# Side-chain replacements in a minibinder against a phasin domain-containing protein

The target was a phasin domain-containing protein from Alphaproteobacteria.

Target sequence: MRERTLIEKAKVLIVESSANVRAYQAKLLEIAQANMQFAFEFAQRLATIRSPVEFPSVIAEFTSKRAAMLRQHSKGMAELSTKR

Starting binder sequence: NYPIAALKFLIETVKEDMKENKGILKEVEEIEEETDDEEDKKDSKKTAKKLKKILKMQDKFEKSAEKLVKFLEAEEKKN

Folding the sequences together gives this model.
């Protein structure tokens, strides 16, 4: 109960800045769209494989791309959290 | 089997991404509840609607991929 009050105060500070709220939500939506787009790109790449020897390199490529995407999402969220 | 393993990896990735997007949807819904500005409430409602559509598409994609894996596993057993 008391812990929720502290969390609620943090949310109120974010919400009171209307410009920051819209920028924050736009970033969240961008992340959600990127997550969906990644799956489509991965599926498309898998569909073009002609030989079993290609699978390990394709999986490695997309594992790396996913790690980079997740780091970008974390960085983008952290930048918004420090804005007024 | 590489094709089945690759599809299973894709499916697990989509499930993880859906979990993140569900968290995003919950956060947007909390913002809508707590904001007093009517234009911001409207923006949050619009954003939540788009997120629900994304989650619906991800769910359909994940389920279709699961069906393909089951089909391929059944075909492998015949051969």
């Amino acid at each position: 109960m008391r812990e929720r009050t502290l969390i609620e105060k943090a949310k109120v500070l974010i919400v009171e800045s209307s410009a920051n709220v819209r920028a924050y939500q736009a970033k969240l939506l961008e992340i959600a769209q990127a997550n969906m787009q990644f799956a489509f790109e991965f599926a498309q790449r898998l569909a073009t494989i002609r030989s079993p020897v290609e699978f390990p390199s394709v999986i490695a490529e997309f594992t790396s791309k996913r790690a980079a995407m997740l780091r970008q999402h974390s960085k983008g969220m952290a930048e918004l959290s420090t804005k007024r | 089997n590489y094709p089945i393993a690759a599809l299973k990896f894709l499916i697990e990735t989509v499930k993880e991404d859906m979990k993140e997007n569900k968290g995003i949807l919950k956060e947007v819904e909390e913002i809508e509840e707590e904001t007093d500005d009517e234009e911001d409430k409207k923006d949050s409602k619009k954003t939540a609607k788009k997120l629900k559509k994304i989650l619906k598409m991800q769910d359909k994609f994940e389920k279709s991929a699961e069906k393909l894996v089951k089909f391929l596993e059944a075909e492998e057993k015949k051969n």

All structures and binding effects below were computed rather than measured, and may be mistaken.

## 1. A6I, T47D and K50G

Owing to A6I, T47D and K50G, the predicted complex weakened greatly. In the parent, the best design up to that point, binder A6 lay against target L46 and F55, K50 rested on target L29, and T47 grazed target Q25 and L29. The variant could not be placed reliably on the target. Crowding by isoleucine or helix destabilization by aspartate and glycine may have contributed.

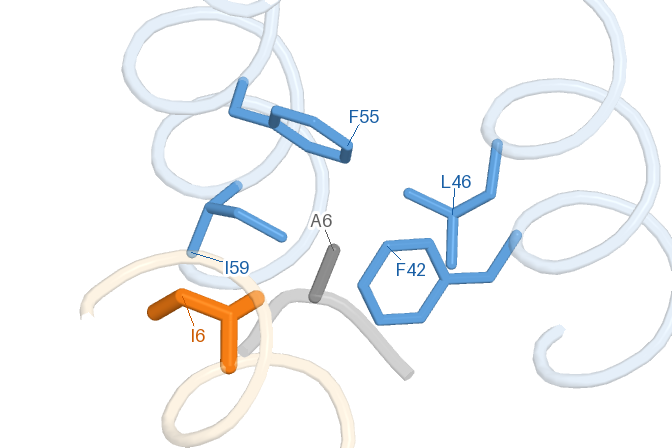
Binder replacement A6I beside target F42, L46, F55 and I59, with the old side chain gray, the new one orange and target residues blue. Here and below, any dashes link polar atoms that lie close in one sampled model; the text goes by what most predictions agree on, which may be fewer bonds.

## 2. I24V, T47P and I54F

With I24V, T47P and I54F, the binder ended up binding far worse in the model. Binder I24 had contacted target L28 and I31, and I54 had met target A32, Q33 and M36. No dependable binding arrangement emerged. Proline at position 47 could have disrupted the second helix, but its effect was not separated from the others.

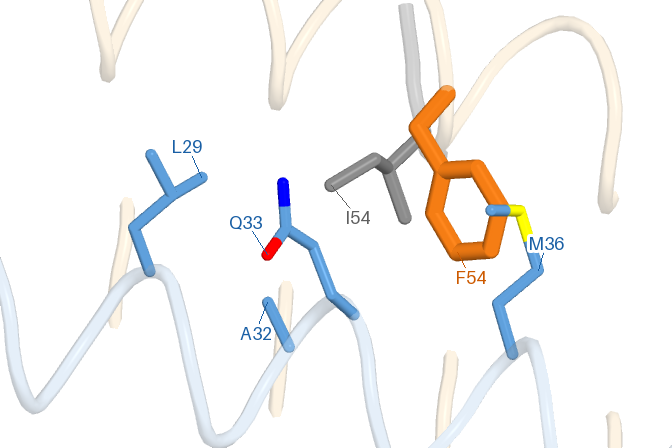
I54F beside target L29, A32, Q33 and M36, with the variant superimposed on the earlier design's pose.

## 3. D43H

The D43H replacement was essentially neutral for predicted affinity. Binder D43, in the second helix, had hydrogen-bonded to target Q25, whereas histidine lay against target R22 and Q25. The new packing may have offset the lost bond, and the parent was retained.

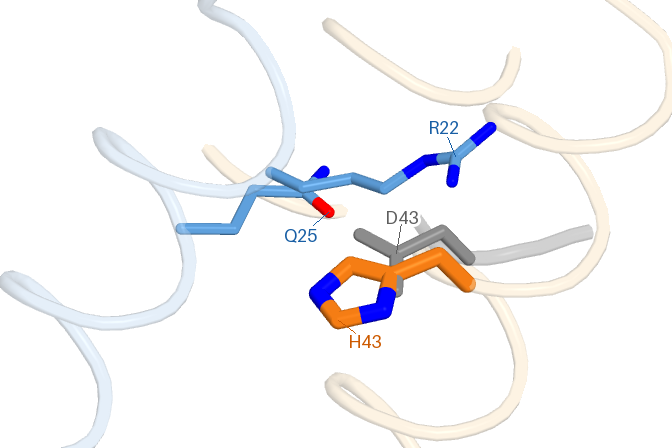
D43H beside target R22 and Q25.

## 4. E20L and E34D

The variant carrying E20L and E34D was expected to bind about as tightly as the parent, which was kept. In the first helix, leucine gave up the hydrogen bond from binder E20 to target N35, and the shorter D34 lost a faint contact with target V15. Neither interaction appeared essential.

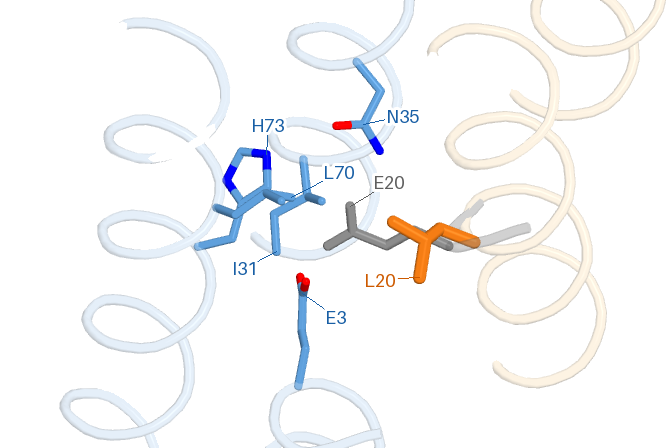
E20L beside target E3, I31, N35, L70 and H73.

## 5. L51V

Bearing L51V, the binder had roughly unchanged predicted binding strength. Binder L51, in the second helix, had packed against target L29, which the shorter valine only brushed, while binder I24 gained contact with target A32. A smaller hydrophobic residue thus seemed tolerable, but it was not adopted.

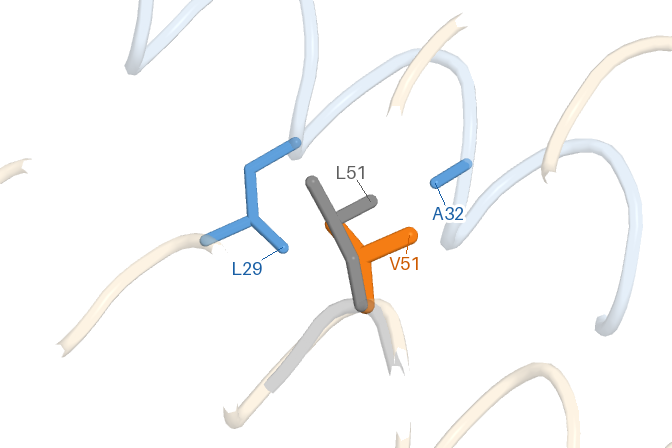
L51V beside target L29 and A32.

## 6. D37E and L51Q

Owing to D37E and L51Q, the modelled complex weakened. The binder's loop residue 37 lost its light contact with target S18 and R22. Q51 stayed against target L29 and hydrogen-bonded to the backbone of target L28, but bonds from binder N21 and D43 to the target disappeared. A polar amide may have suited this leucine surface poorly, although D37E could also have been responsible.

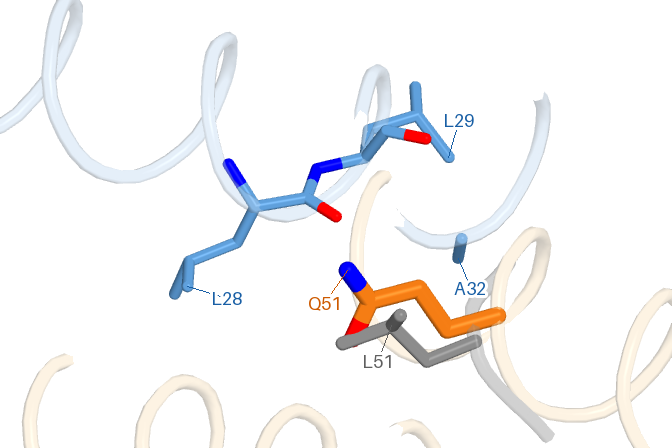
L51Q beside target L28, L29 and A32.

## 7. F9Y

With F9Y, the binder ended up with better predicted binding, and this variant became the parent. Binder F9, in the first helix, had lain against target F42 and I59. Tyrosine preserved that packing and added a hydrogen bond to target T63. The gain probably arose because its hydroxyl reached a polar partner while the ring still covered hydrophobic surface.

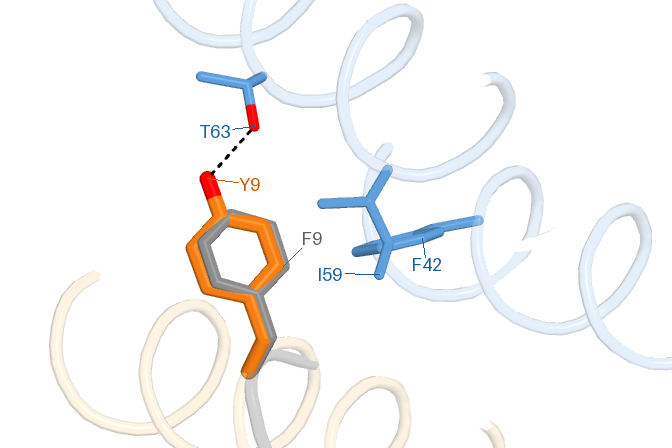
F9Y beside target F42, I59 and T63.

## 8. E39A

The E39A replacement left predicted affinity about the same and was not carried forward. Both glutamate and alanine at this second-helix position made only marginal contact with target R22, suggesting that the negative charge had contributed little.

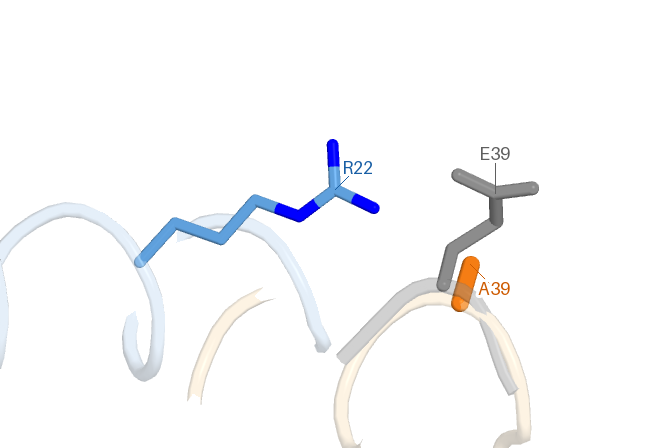
E39A beside target R22.

## 9. Q58V

Taken alone, Q58V was expected to loosen binding relative to the parent. Both residues rested on target M36, but binder L10 and F61 lost contact with target A39, despite new packing at target F38 and L46. The short, branched valine, which favors helices less than glutamine, may have altered how the binder's helices sat.

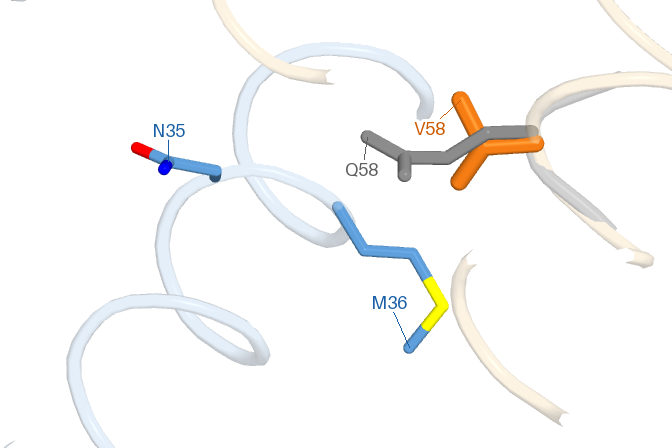
Q58V beside target N35 and M36.

## 10. N21L

Bearing N21L, the binder was predicted to bind much less strongly. Binder N21, in the first helix, had packed against target A32 and hydrogen-bonded to its backbone and to target N35. Leucine could form neither bond and scarcely reached A32, and contacts of binder I24 and D43 were also lost. The site appeared to suit a compact polar side chain.

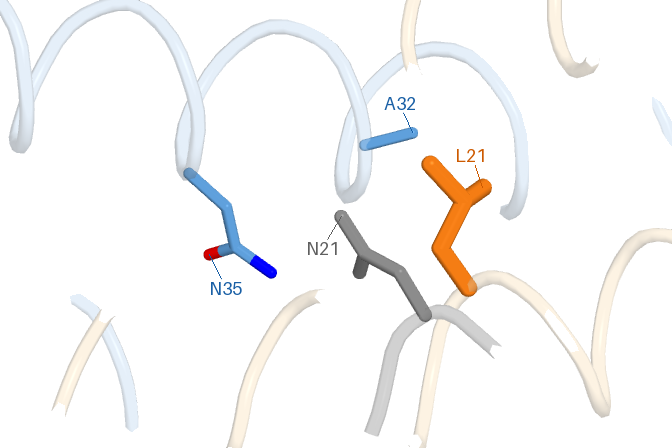
N21L beside target A32 and N35.

## 11. P3E and I24S

Owing to P3E and I24S, the predicted complex strengthened, and both entered the new parent. Binder E3 touched target F55 as proline had, while S24 kept contact with target L28 but not target I31. Binder F61 gained target M36, yet Y9 left target I59, and hydrogen bonds from E20 to target N35 and from N21 to target A32 vanished. These contacts did not explain the improvement, and neither replacement could be credited alone.

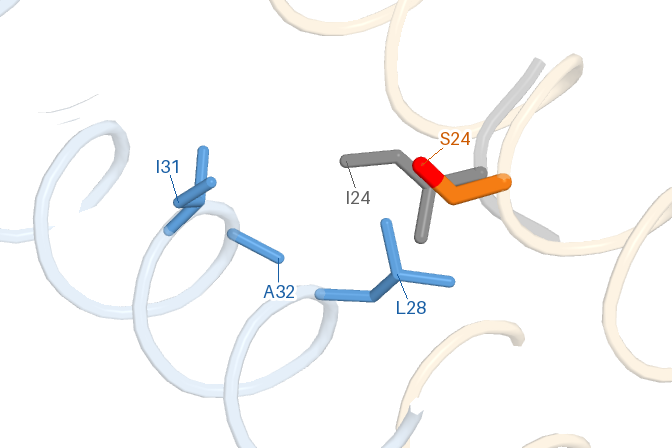
I24S beside target L28, I31 and A32.

## 12. D17N, S24F and D40V

With D17N, S24F and D40V, the binder ended up binding worse in the model. Binder D17 and D40 had formed salt bridges with target R66 and R22, respectively, which the neutral replacements could not retain. N17 hydrogen-bonded to the backbone of target N35, F24 spread over target L28, I31 and A32, and binder D43 took over the bridge to R22. These gains may have been too small to repay the lost charges.

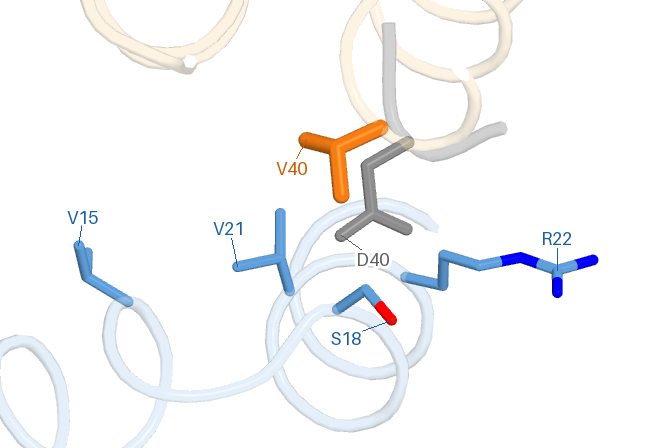
D40V beside target V15, S18, V21 and R22.

## 13. Y2R, D17S and I54M

Together, Y2R, D17S and I54M sharply reduced predicted affinity. Binder R2 remained on target F55 and hydrogen-bonded to the backbone of target P52, while M54 extended from target A32 to Q33 and M36. S17, however, lacked the salt bridge to target R66, and binder D40 ceded its bridge with target R22 to D43. Loss of charge at position 17 was again a plausible but unproven cause.

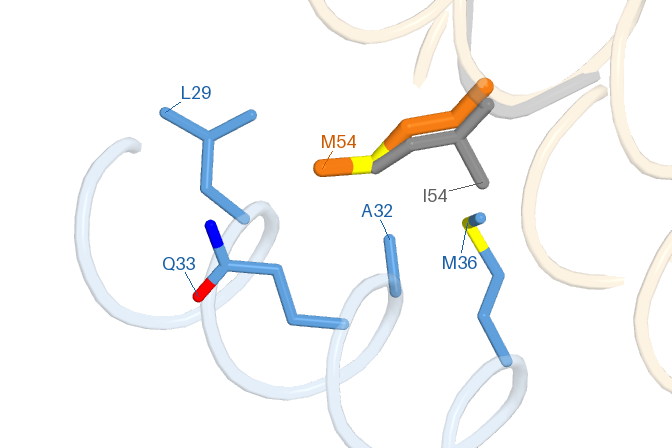
I54M beside target L29, A32, Q33 and M36.

## 14. E3I, N21K and D40Y

The variant combining E3I, N21K and D40Y was expected to bind far less tightly than the parent. Binder I3 still met target F55, and K21 reached target I31 as well as A32. Y40 exchanged the salt bridge with target R22 for hydrogen bonds to the backbone of target S17 and S18. Binder V28 and I31 both left target Q25, suggesting that the larger residues had shifted the first helix.

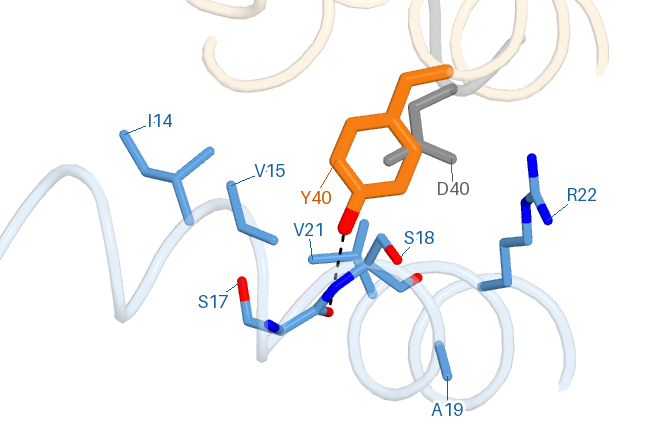
D40Y beside target S17, S18, V21, R22 and their neighbors.

## 15. D17E, I31A and T47S

Bearing D17E, I31A and T47S, the binder was computed to bind much less strongly. Binder E17 kept the salt bridge to target R66, but A31 largely lost isoleucine's packing on target Q25, which residue 47 only skimmed before and after. The hydrogen bond from binder D43 to Q25 disappeared, as did packing of binder Q58 and F61 on target M36. Thinner coverage of Q25 and M36 may have contributed.

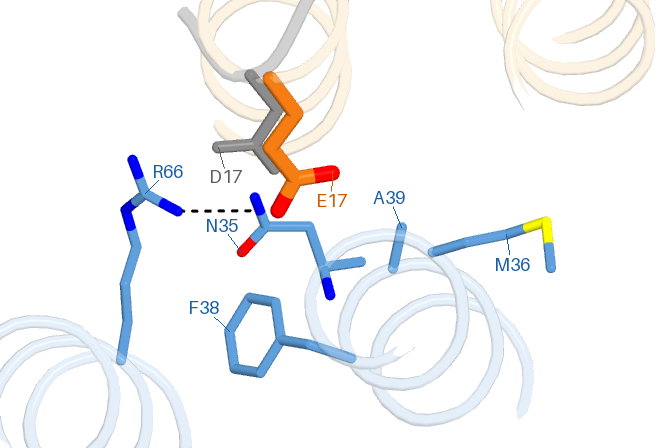
D17E beside target N35, M36, F38, A39 and R66.

## 16. D17E

Owing to D17E alone, the modelled complex weakened, though less than in the preceding variant, implying an additional cost from I31A, T47S or both. Glutamate retained contact with target N35 and the bridge to target R66, and binder E20 and N21 gained hydrogen bonds to N35, while F61 left target M36. The contacts offered no clear explanation, but charge alone seemed insufficient, and aspartate's shorter reach may have fitted better.

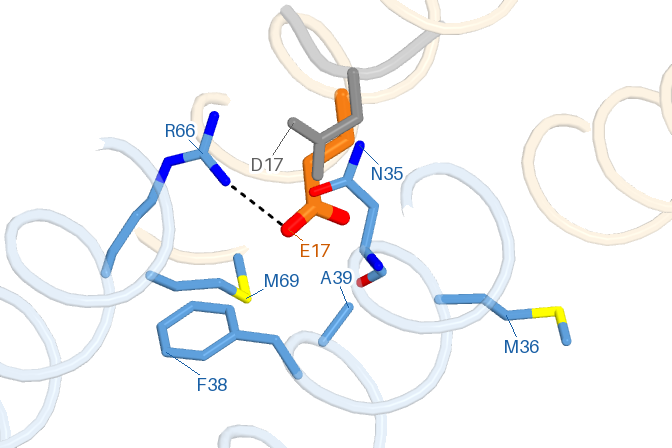
D17E beside target N35, M36, F38, A39, R66 and M69.

## 17. Y2P, T13I and K53Q

With Y2P, T13I and K53Q, the binder ended up with better predicted binding, and all were kept. Binder P2 touched target F55 as tyrosine had, and residue 53 made no lasting target contact in either form. Whereas T13 had met only target R66, isoleucine also packed against target F38 and F42, and binder Y9 regained target I59. Better coverage of this aromatic patch was a plausible explanation, although T13I was not tested alone.

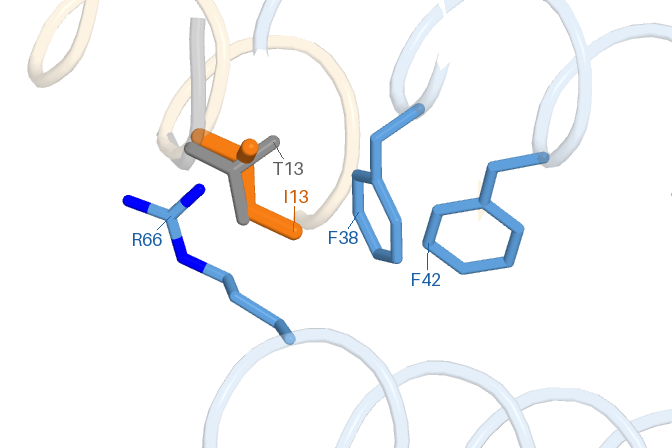
T13I beside target F38, F42 and R66.

## The final design and the preferences of the target

The best design carried Y2P, P3E, F9Y, T13I, I24S and K53Q. It had a confidently modelled interface and was predicted to bind far better than the starting binder.

Final binder sequence: NPEIAALKYLIEIVKEDMKENKGSLKEVEEIEEETDDEEDKKDSKKTAKKLKQILKMQDKFEKSAEKLVKFLEAEEKKN

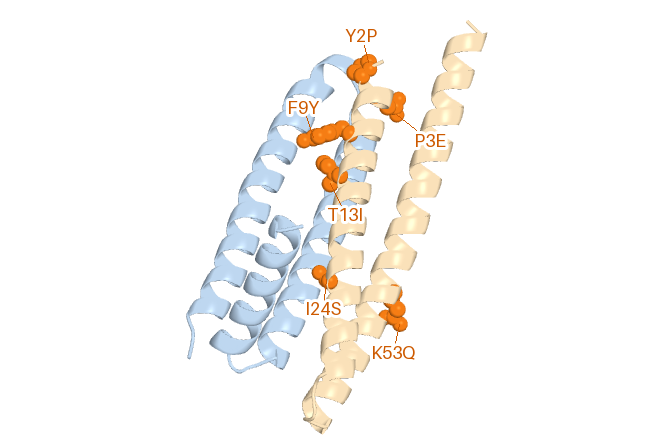
The final complex, with the target pale blue, the binder pale orange and side chains differing from the start shown as orange spheres.

The predictions favored a hydrophobic face on the binder's first helix, with A6, Y9, L10 and I13 covering the target surface around F38, F42, L46, F55 and I59. Tyrosine at position 9, which also bonded to target T63, was the only improvement traced to a single replacement. Further along, the models preferred aspartate at binder position 17, facing target R66, and asparagine at 21, against target A32. Serine sufficed at position 24.

With less direct support, they favored keeping binder I31 against target Q25 and an acidic residue at 40 near target R22. Leucine or valine at binder position 51 suited target L29, and Q58 and F61 covered target M36. Binder positions 20, 34, 39 and 43 tolerated the replacements tried.

The predictions argued against lengthening or neutralizing binder D17, placing larger residues at 21, or putting valine at 58. Proline or glycine within the second helix also warranted caution, although each appeared only alongside other replacements. Additional hydrogen bonds or packing did not by themselves ensure better predicted binding.